Interviewer: How does an antibody grip a site where acidic side chains and exposed backbone lie among small hydrophobic patches? That is the problem posed by these helices and loops of a YCII-related domain-containing protein from Pseudomonadota.

The target sequence is: MRFIALFLDDVQPAQIDADLTRDHFDYLAARRDRITEAGGLREGPEAPFCGSLWVIEADTLAEAQALAEGDPYCKAGLRPECRVLQWNRAPLPKTD

The starting antibody Fv is: VH: QVQLQESGPGLVKPSETLSLTCTVSGFSASDQFVHWVRQAPGKGLEWLGVIDLFGDTTYNTPFTSRLTISVDTSKNQFSLKLSSVTAADTAVYYCARLRGIAFAHWGQGTLVTVSS VL: EIVLTQSPDFQSVTPKEKVTITCRASQSVRRLIHWYQQKPDQSPKLLIKHASTLESGIPSRFSGSGSGTDFTLTINSLEAEDAATYYCQQARSLPLTFGQGTKLEIK

The predicted pose of the binder on its target:
């Protein structure tokens, strides 16, 4: 099943040391088969980050939640809350 | 063995530019970055700004027109320039490095006095 | 900008007593508060991170608590070497800000 994890944070890269940043990306890379997409959210190309979104392939909501909560940023207190929701894709026509 | 060392002239005349360096060891300036913090004599700590690993700078609001922070990775040095100084800029200046999200590493500080 | 207001500004204290220092934020910082100790002519030293996590090597008589806007640093049995100035610092958003400081002196 497909889920999203929405993180509400406004912490910028300058507030996080480079080792913790590396731990975050290493966490994502090690779980690439489950966390299939991840990215930062901002209100425009020059606006500060205001959140993050993951796309998760998991068997259960509890598994998806555990993946989101396992993020080193969560353990560091940067992501005190995330919303994990099942995502049912709309049946859109393929482009080719 | 992470070490940070601030250095600079000690005395700067009003209206001139204050220039400082932070020389780092135990890590590379290409792999980590430092923040700048100052402390006026007998006063509290004031965050000045930072340059991150992407080269993006963020300055505290009162300093946006006067402050320039830079890095020279080949010299393992961060630099701070503050233009148009007054007596209010007299302070001990620190560089500090995060571990996680908190400043675990600080330089010893260098006093800069703005006086005629 | 998030303003941090500490209380008290100054306290003269007796060894072995419990000391409490407060930090109030102008808006929620969740648990993103750090505490530093600064002795005369020294750099700040990290004591407590993320409201309540004791930094490695810091004596267990130091503790921190709080969330949102109200935070407390506690020294449960004051020792003479704890005479210093204490600062809270928010890590919620840029610009990073510090409280004005609390100076502890030994009676």
């Amino acid at each position: 099943m497909r889920f999203i994890a929405l993180f509400l944070d406004d912490v910028q890269p300058a507030q996080i040391d480079a080792d913790l940043t590396r731990d975050h990306f290493d966490y994502l890379a090690a779980r690439r088969d489950r966390i299939t997409e991840a990215g930062g959210l901002r209100e425009g190309p020059e606006a500060p980050f205001c959140g993050s979104l993951w796309v998760i392939e998991a068997d259960t909501l509890a598994e998806a939640q555990a993946l989101a909560e396992g993020d080193p940023y969560c353990k560091a207190g940067l992501r005190p809350e995330c919303r994990v929701l099942q995502w049912n894709r709309a049946p859109l026509p393929k482009t080719d | 063995q992470v070490q940070l060392q601030e250095s600079g002239p000690g005395l700067v005349k009003p209206s001139e530019t204050l220039s400082l360096t932070c020389t780092v060891s135990g890590f590379s300036a290409s792999d980590q970055f430092v923040h700048w913090v100052r402390q006026a004599p007998g006063k509290g700590l004031e965050w000045l700004g930072v340059i991150d690993l992407f080269g993006d700078t963020t300055y505290n609001t009162p300093f946006t027109s006067r402050l320039t922070i830079s890095v020279d990775t080949s010299k393992n040095q961060f630099s701070l320039k503050l233009s148009s100084v007054t007596a209010a800029d007299t302070a001990v200046y620190y560089c500090a490095r995060l571990r996680g999200i908190a400043f675990a590493h600080w330089g010893q500080g260098t006093l800069v006095t703005v006086s005629s | 900008e998030i303003v941090l207001t500490q209380s008290p500004d100054f306290q003269s204290v007796t060894p072995k007593e419990k000391v409490t220092i407060t930090c109030r934020a102008s808006q929620s910082v969740r648990r993103l508060i750090h505490w530093y100790q600064q002795k005369p002519d020294q750099s700040p030293k990290l004591l407590i991170k993320h409201a309540s996590t004791l930094e490695s090597g810091i004596p267990s008589r130091f503790s921190g608590s709080g969330s949102g806007t109200d935070f407390t640093l506690t020294i449960n049995s004051l020792e003479a070497e704890d005479a210093a100035t204490y600062y809270c610092q928010q890590a919620r958003s840029l610009p990073l800000t510090f409280g004005q400081g609390t100076k502890l002196e030994i009676k």

Designer: It has to combine hydrogen bonding with close nonpolar fit. All structures here are computed, and every change in binding is a prediction rather than a measurement. H: and L: mark the antibody's heavy and light chains, each numbered sequentially, and target residues have no prefix.

Interviewer: Each variant is compared with the working design, the best so far. What happens with H:Asp31 to Glu in CDR-H1 plus H:Ile101 to Trp in CDR-H3?

Designer: The variant ranks far worse. Originally H:Ile101 rests against Leu78, while H:Asp31 only grazes Ala18. The variant has no reliable bound structure, so crowding by tryptophan is only a guess.

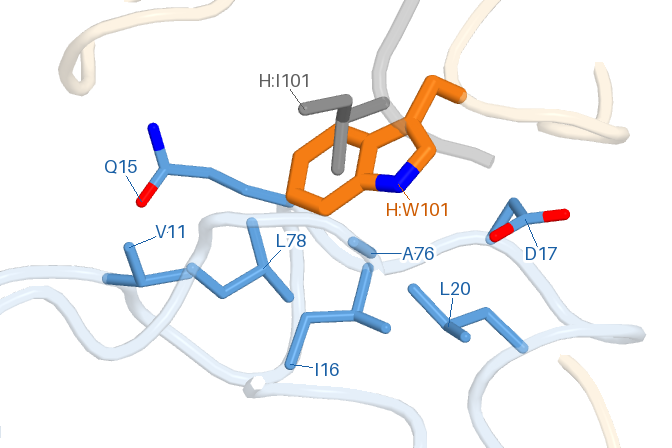
H:Ile101 to Trp near Ile16, Leu20 and Leu78, with the old side chain gray, the new one orange and target residues blue. The close-ups each come from a single predicted structure, whose polar contacts are dashed; some don't hold up in repeat predictions, and the text doesn't count them.

Interviewer: And H:Gly100 to His with H:Ile101 to Tyr, both in CDR-H3?

Designer: Predicted binding is greatly reduced. H:Gly100 normally hydrogen-bonds to Asp17 through its backbone. Adding rings to such a close approach may obstruct it, but the complex is too uncertain to show how.

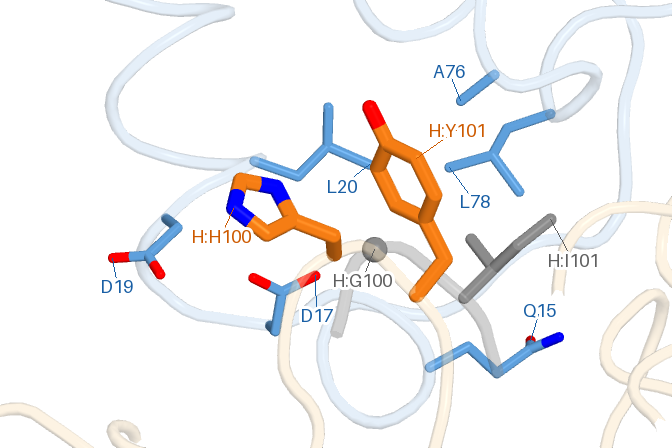
H:Gly100 to His and H:Ile101 to Tyr, with Asp17, Leu20 and Leu78.

Interviewer: What about L:Leu32 to Phe in CDR-L1?

Designer: It comes out behind in the prediction. The ring keeps leucine's contact with Leu78 and reaches Val11, and H:Leu53 now meets Ala18. These added contacts do not explain the decline.

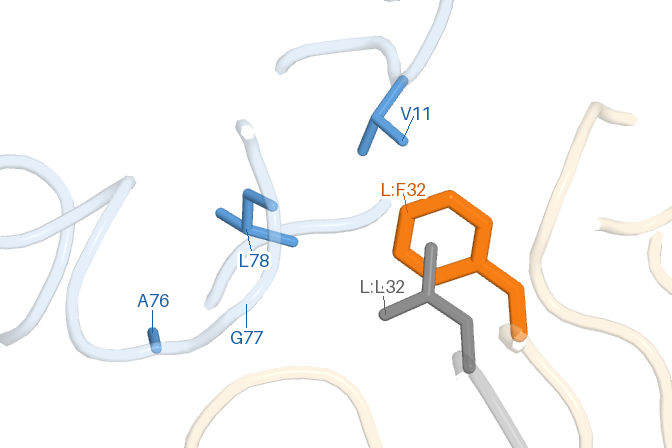
L:Leu32 to Phe beside Val11 and Leu78.

Interviewer: How does L:His50 to Met in CDR-L2 fare?

Designer: Predicted binding is essentially unchanged. Histidine skims Ala76 and Gly77, whereas methionine settles against Gly77, which probably offers little surface to bury. The starting design stays.

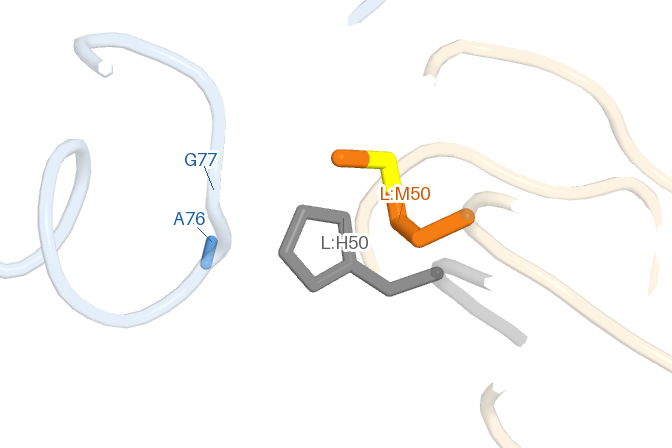
L:His50 to Met beside Ala76 and Gly77.

Interviewer: Take H:Ile101 to Thr together with L:Arg30 to Tyr in CDR-L1.

Designer: Predicted binding is improved, and both mutations enter the working design. The smaller, more polar threonine still touches Leu78, tyrosine takes over arginine's contact with Pro80, and L:His50 gains a hydrogen bond to the Ala76 backbone. Aromatic rings often sit well against proline, though either mutation could be responsible.

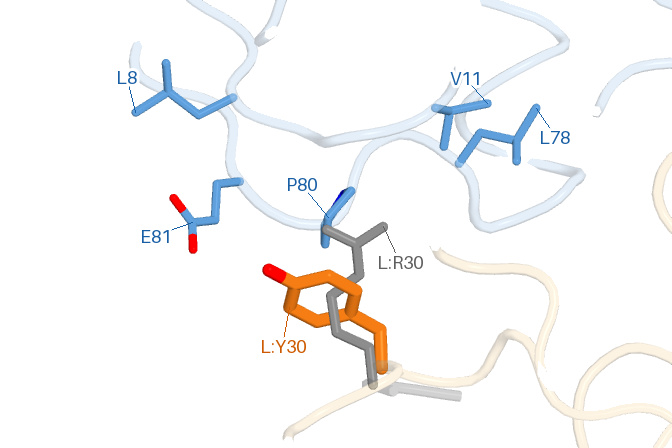
L:Arg30 to Tyr near Leu78, Pro80 and Glu81.

Interviewer: From there, what does H:Gly100 to Arg do?

Designer: It ranks worse. Arginine reaches Leu20 and forms a salt bridge with Asp23, but the backbone-to-backbone bond with Asp17 disappears, although another bond to that residue survives. H:Leu98 also loses Ile16 and Asp17. The loop's close fit seems to matter more than the new charge pair.

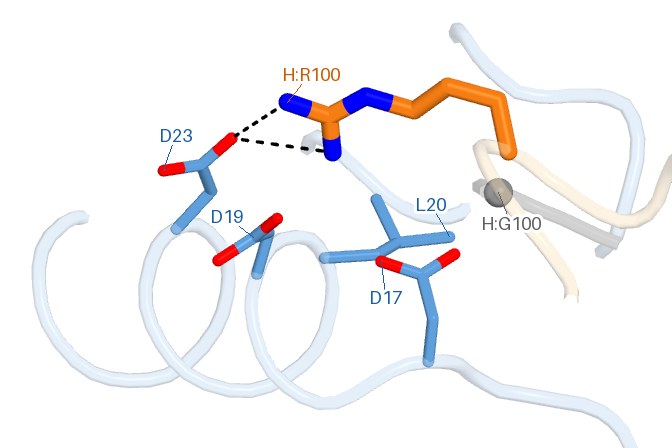
H:Gly100 to Arg with Asp17, Leu20 and Asp23.

Interviewer: What of L:His50 to Trp with L:Ala91 to Leu in CDR-L3?

Designer: They come out about level in the prediction, so neither is kept. Tryptophan preserves the hydrogen bond to the Ala76 backbone, and L:Leu91 still bonds to Gln15 through its own backbone. Gains elsewhere, such as L:Tyr30 bonding to Glu81, may be offset by losses, such as H:Leu98 leaving Asp17.

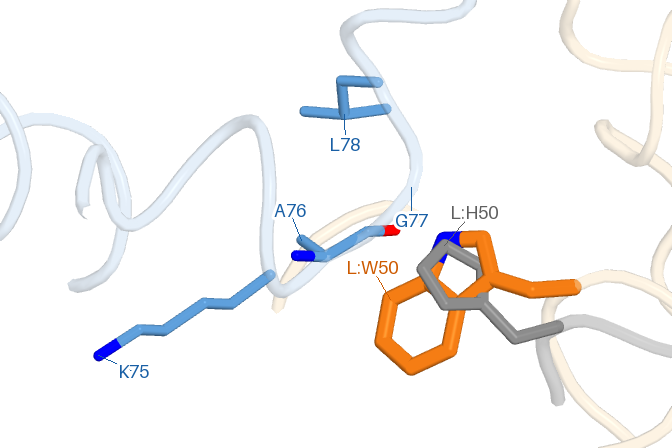
L:His50 to Trp near Ala76 and Gly77.

Interviewer: And H:Leu98 to Trp in CDR-H3, paired with L:His50 to Tyr?

Designer: Predicted binding is much weaker. In the working design, H:Leu98 lies along Gln15, Ile16 and Asp17, and L:His50 meets Ala76 and Gly77. The variant cannot be placed with confidence. Tryptophan may be too bulky, but its effect is not isolated.

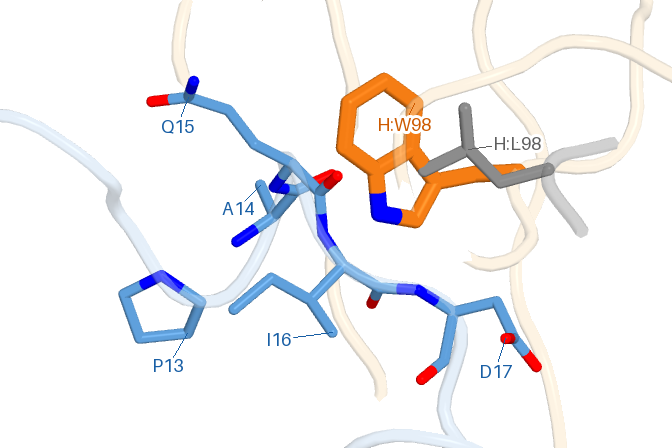
H:Leu98 to Trp near Gln15, Ile16 and Asp17, with the variant laid onto the earlier design's pose.

Interviewer: What follows from L:Tyr30 to Thr plus L:Ser93 to Asp in CDR-L3?

Designer: The variant ranks about the same and is not carried forward. Threonine maintains the Pro80 contact, suggesting that a ring is not essential there. L:Asp93 stays peripheral, like the serine. L:Arg92 loses its salt bridge to Asp10, while gains such as a backbone bond from H:Asp31 to Arg22 may compensate.

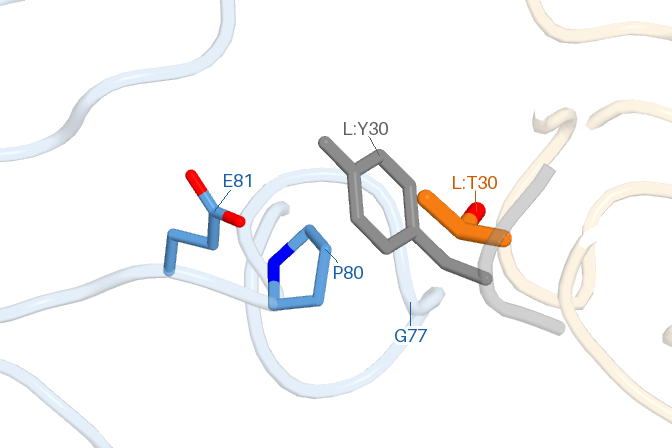
L:Tyr30 to Thr beside Pro80 and Glu81.

Interviewer: Suppose H:Arg99 to Leu accompanies H:Gly100 to Arg in CDR-H3.

Designer: Predicted binding is reduced. Either side chain at H:99 only brushes the target. H:Arg100 again pairs with Asp23, and again the backbone-to-backbone bond to Asp17 goes, along with H:Leu98's contacts to Ile16 and Asp17. It looks like the same poor trade.

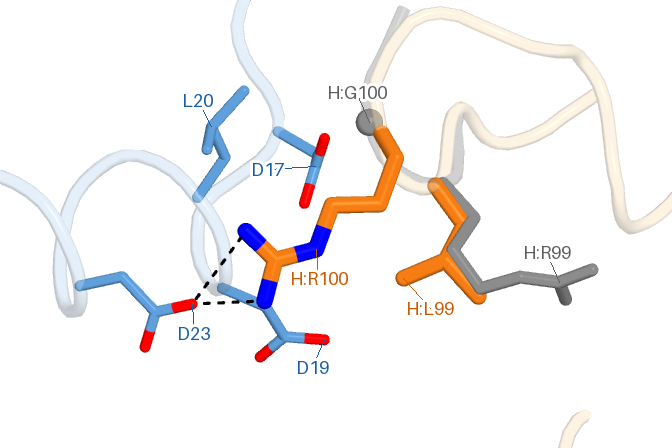
H:Arg99 to Leu and H:Gly100 to Arg, with Asp17, Asp19 and Asp23.

Interviewer: How about H:Gly100 to Asn with L:Tyr30 to Ile?

Designer: That pair falls far behind in the prediction. Isoleucine retains Pro80, but asparagine lacks the backbone-to-backbone bond with Asp17, and H:Leu98 slips off Ile16. A new bond from H:Thr101 to Asp17 does not rescue it. I suspect the loss of glycine, which allows backbone shapes that other residues resist.

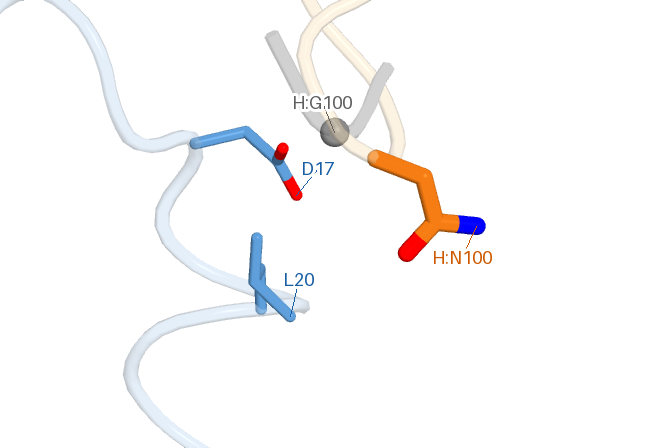
H:Gly100 to Asn beside Asp17 and Leu20.

Interviewer: What does H:Leu98 to Phe do alone?

Designer: It ranks far worse, with no dependable bound arrangement. Here the effect belongs to a single mutation. Leucine's place along Gln15, Ile16 and Asp17 apparently demands a particular shape, which a larger, flat hydrophobic group cannot supply.

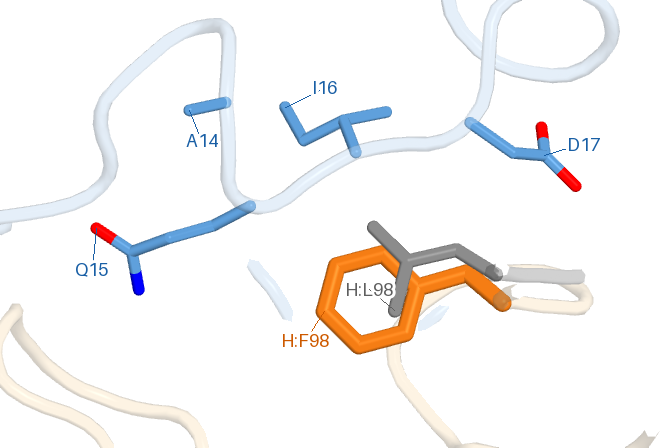
H:Leu98 to Phe with Gln15, Ile16 and Asp17.

Interviewer: And H:Arg99 to Glu combined with L:Leu32 to Phe?

Designer: Predicted binding is stronger, and both join the working design. Where leucine touched Leu78, phenylalanine also covers Val11, Gly77 and Pro80. L:Tyr30 bonds to Glu81, the H:Asp31 backbone bonds to Arg22, and H:Leu53 meets Ala18. H:Glu99, like the arginine, hardly reaches Asp17. Since this phenylalanine ranked worse in the starting design, any benefit from it may depend on H:Glu99 or the mutations already adopted.

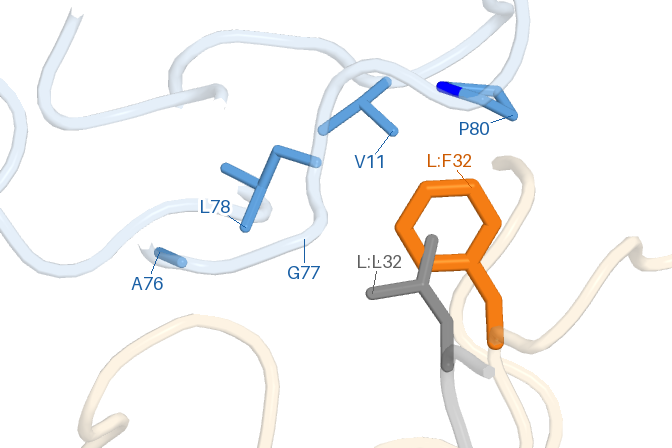
L:Leu32 to Phe among Val11, Gly77, Leu78 and Pro80.

Interviewer: In CDR-H1, what is the effect of H:Phe33 to Tyr?

Designer: The variant comes out behind in the prediction. The ring stays on Ala14 and adds hydrogen bonds to the backbone of Pro13 and Ile16, while H:Asp52 loses Ala14. Burying a hydroxyl means stripping away its water, a cost the new bonds may not repay.

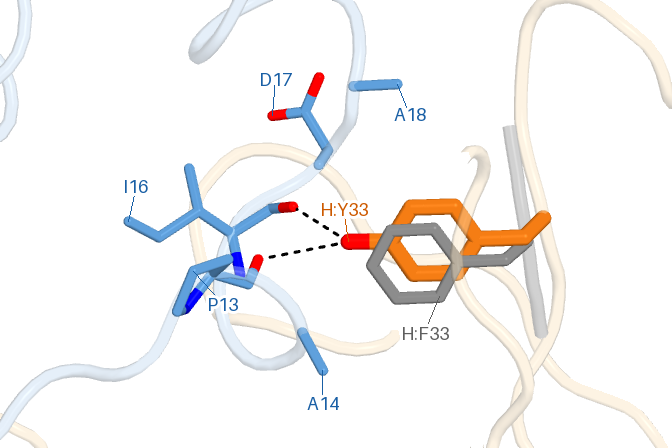
H:Phe33 to Tyr near Pro13, Ala14 and Ile16.

Interviewer: What about H:Gly55 to Arg in CDR-H2?

Designer: It ranks better and is carried forward. Neither residue makes a lasting target contact, so the cause is unclear. Nearby, H:Phe33 gains Ala18, H:Leu53 gains Thr21 and H:Phe54 gains Pro13, while H:Gln32 lets go of Asp17 and Ala18. The loop may settle differently, or the positive charge may suit this acidic site from a distance.

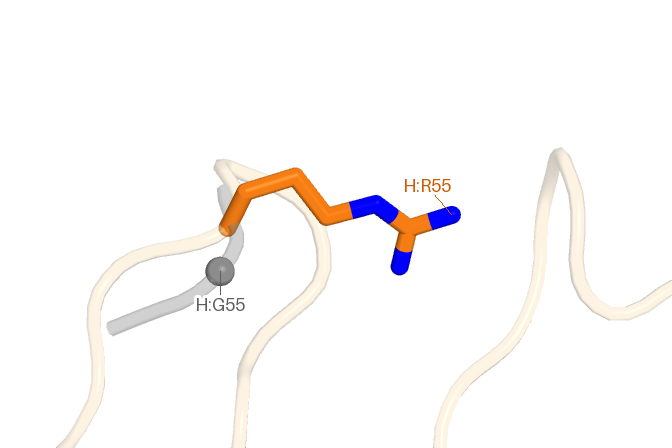
H:Gly55 to Arg, with no target residue close enough to be drawn.

Interviewer: How does H:Phe33 to Gln compare?

Designer: Predicted binding is sharply reduced. Glutamine still touches Ala14 and bonds to the backbone of Ala14 and Ile16, but gives up Ala18, and H:Phe54 loses Pro13 and Phe25. As with tyrosine, extra hydrogen bonds seem a poor substitute for a wholly nonpolar ring.

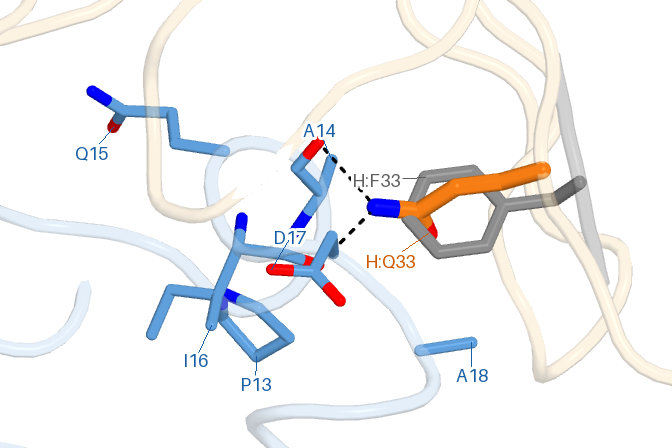
H:Phe33 to Gln near Ala14, Ile16 and Ala18.

Interviewer: And H:Leu53 to Val in CDR-H2 with L:Phe32 to Asn?

Designer: Together they rank far worse. The shorter valine keeps Ala18 but misses Thr21. Asparagine only skirts Gly77 and Leu78, where phenylalanine covered Val11, Leu78 and Pro80. Lost nonpolar contact is the likely cause, though I cannot divide it between the mutations.

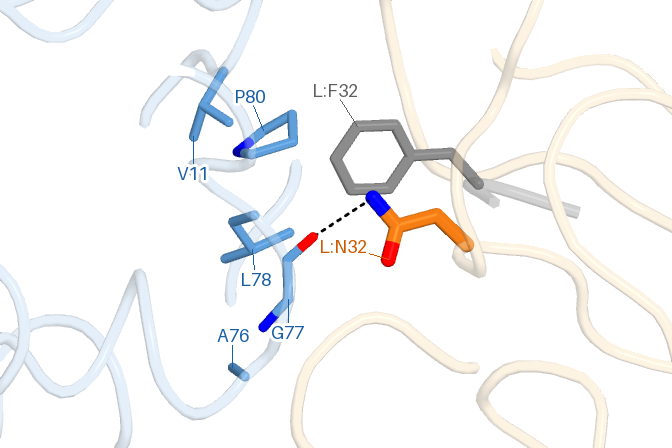
L:Phe32 to Asn with Val11, Leu78 and Pro80.

Interviewer: What happens with H:Leu98 to Asn?

Designer: Predicted binding is far weaker. Asparagine bonds to the Gln15 backbone and still meets Asp17, but no longer lies against Ile16. Elsewhere H:Phe33 loses Ala18, H:Phe54 loses Phe25 and H:Thr101 loses Leu78, which suggests that leucine helps seat the wider interface.

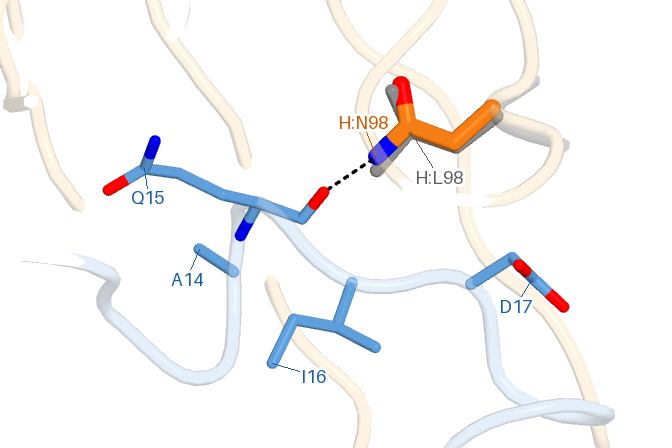
H:Leu98 to Asn beside Gln15, Ile16 and Asp17.

Interviewer: Which design is best overall?

Designer: The one carrying H:Gly55 to Arg, H:Arg99 to Glu, H:Ile101 to Thr, L:Arg30 to Tyr and L:Leu32 to Phe. It ranks far better than the start, with moderate confidence in its predicted interface.

Its sequence is: VH: QVQLQESGPGLVKPSETLSLTCTVSGFSASDQFVHWVRQAPGKGLEWLGVIDLFRDTTYNTPFTSRLTISVDTSKNQFSLKLSSVTAADTAVYYCARLEGTAFAHWGQGTLVTVSS VL: EIVLTQSPDFQSVTPKEKVTITCRASQSVYRFIHWYQQKPDQSPKLLIKHASTLESGIPSRFSGSGSGTDFTLTINSLEAEDAATYYCQQARSLPLTFGQGTKLEIK

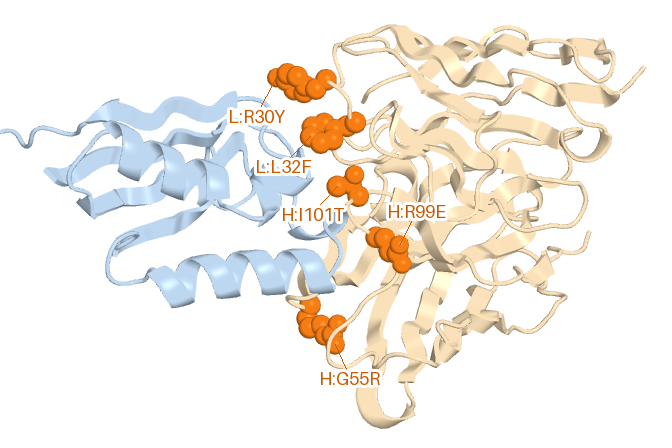
The whole final complex, with the target pale blue, the binder pale orange and side chains that differ from the start as orange spheres.

Interviewer: So what does this target want from a binder?

Designer: The predictions favor a close fit along Ala14 to Ala18: leucine at H:98, glycine at H:100 for backbone pairing with Asp17, and a nonpolar ring at H:33. H:Leu53 and H:Phe54 extend that hydrophobic surface. Polar support, which no mutation here tests directly, includes H:His35 bonding to the Ala14 backbone, H:Gln32 to Asp19 and L:Arg92 to Asp10.

Over Val11, Leu78 and Pro80, they favor L:Phe32 in combination with L:Tyr30, a compact H:Thr101 and the more peripheral H:Glu99. Arginine is preferred to glycine at H:55 despite lacking a steady contact, while L:50 appears fairly tolerant.

They argue against large rings at H:98, probably also at H:101, and against giving H:100 a side chain. They also disfavor polar replacements at H:33 and H:98, where a new hydrogen bond comes at the expense of nonpolar fit.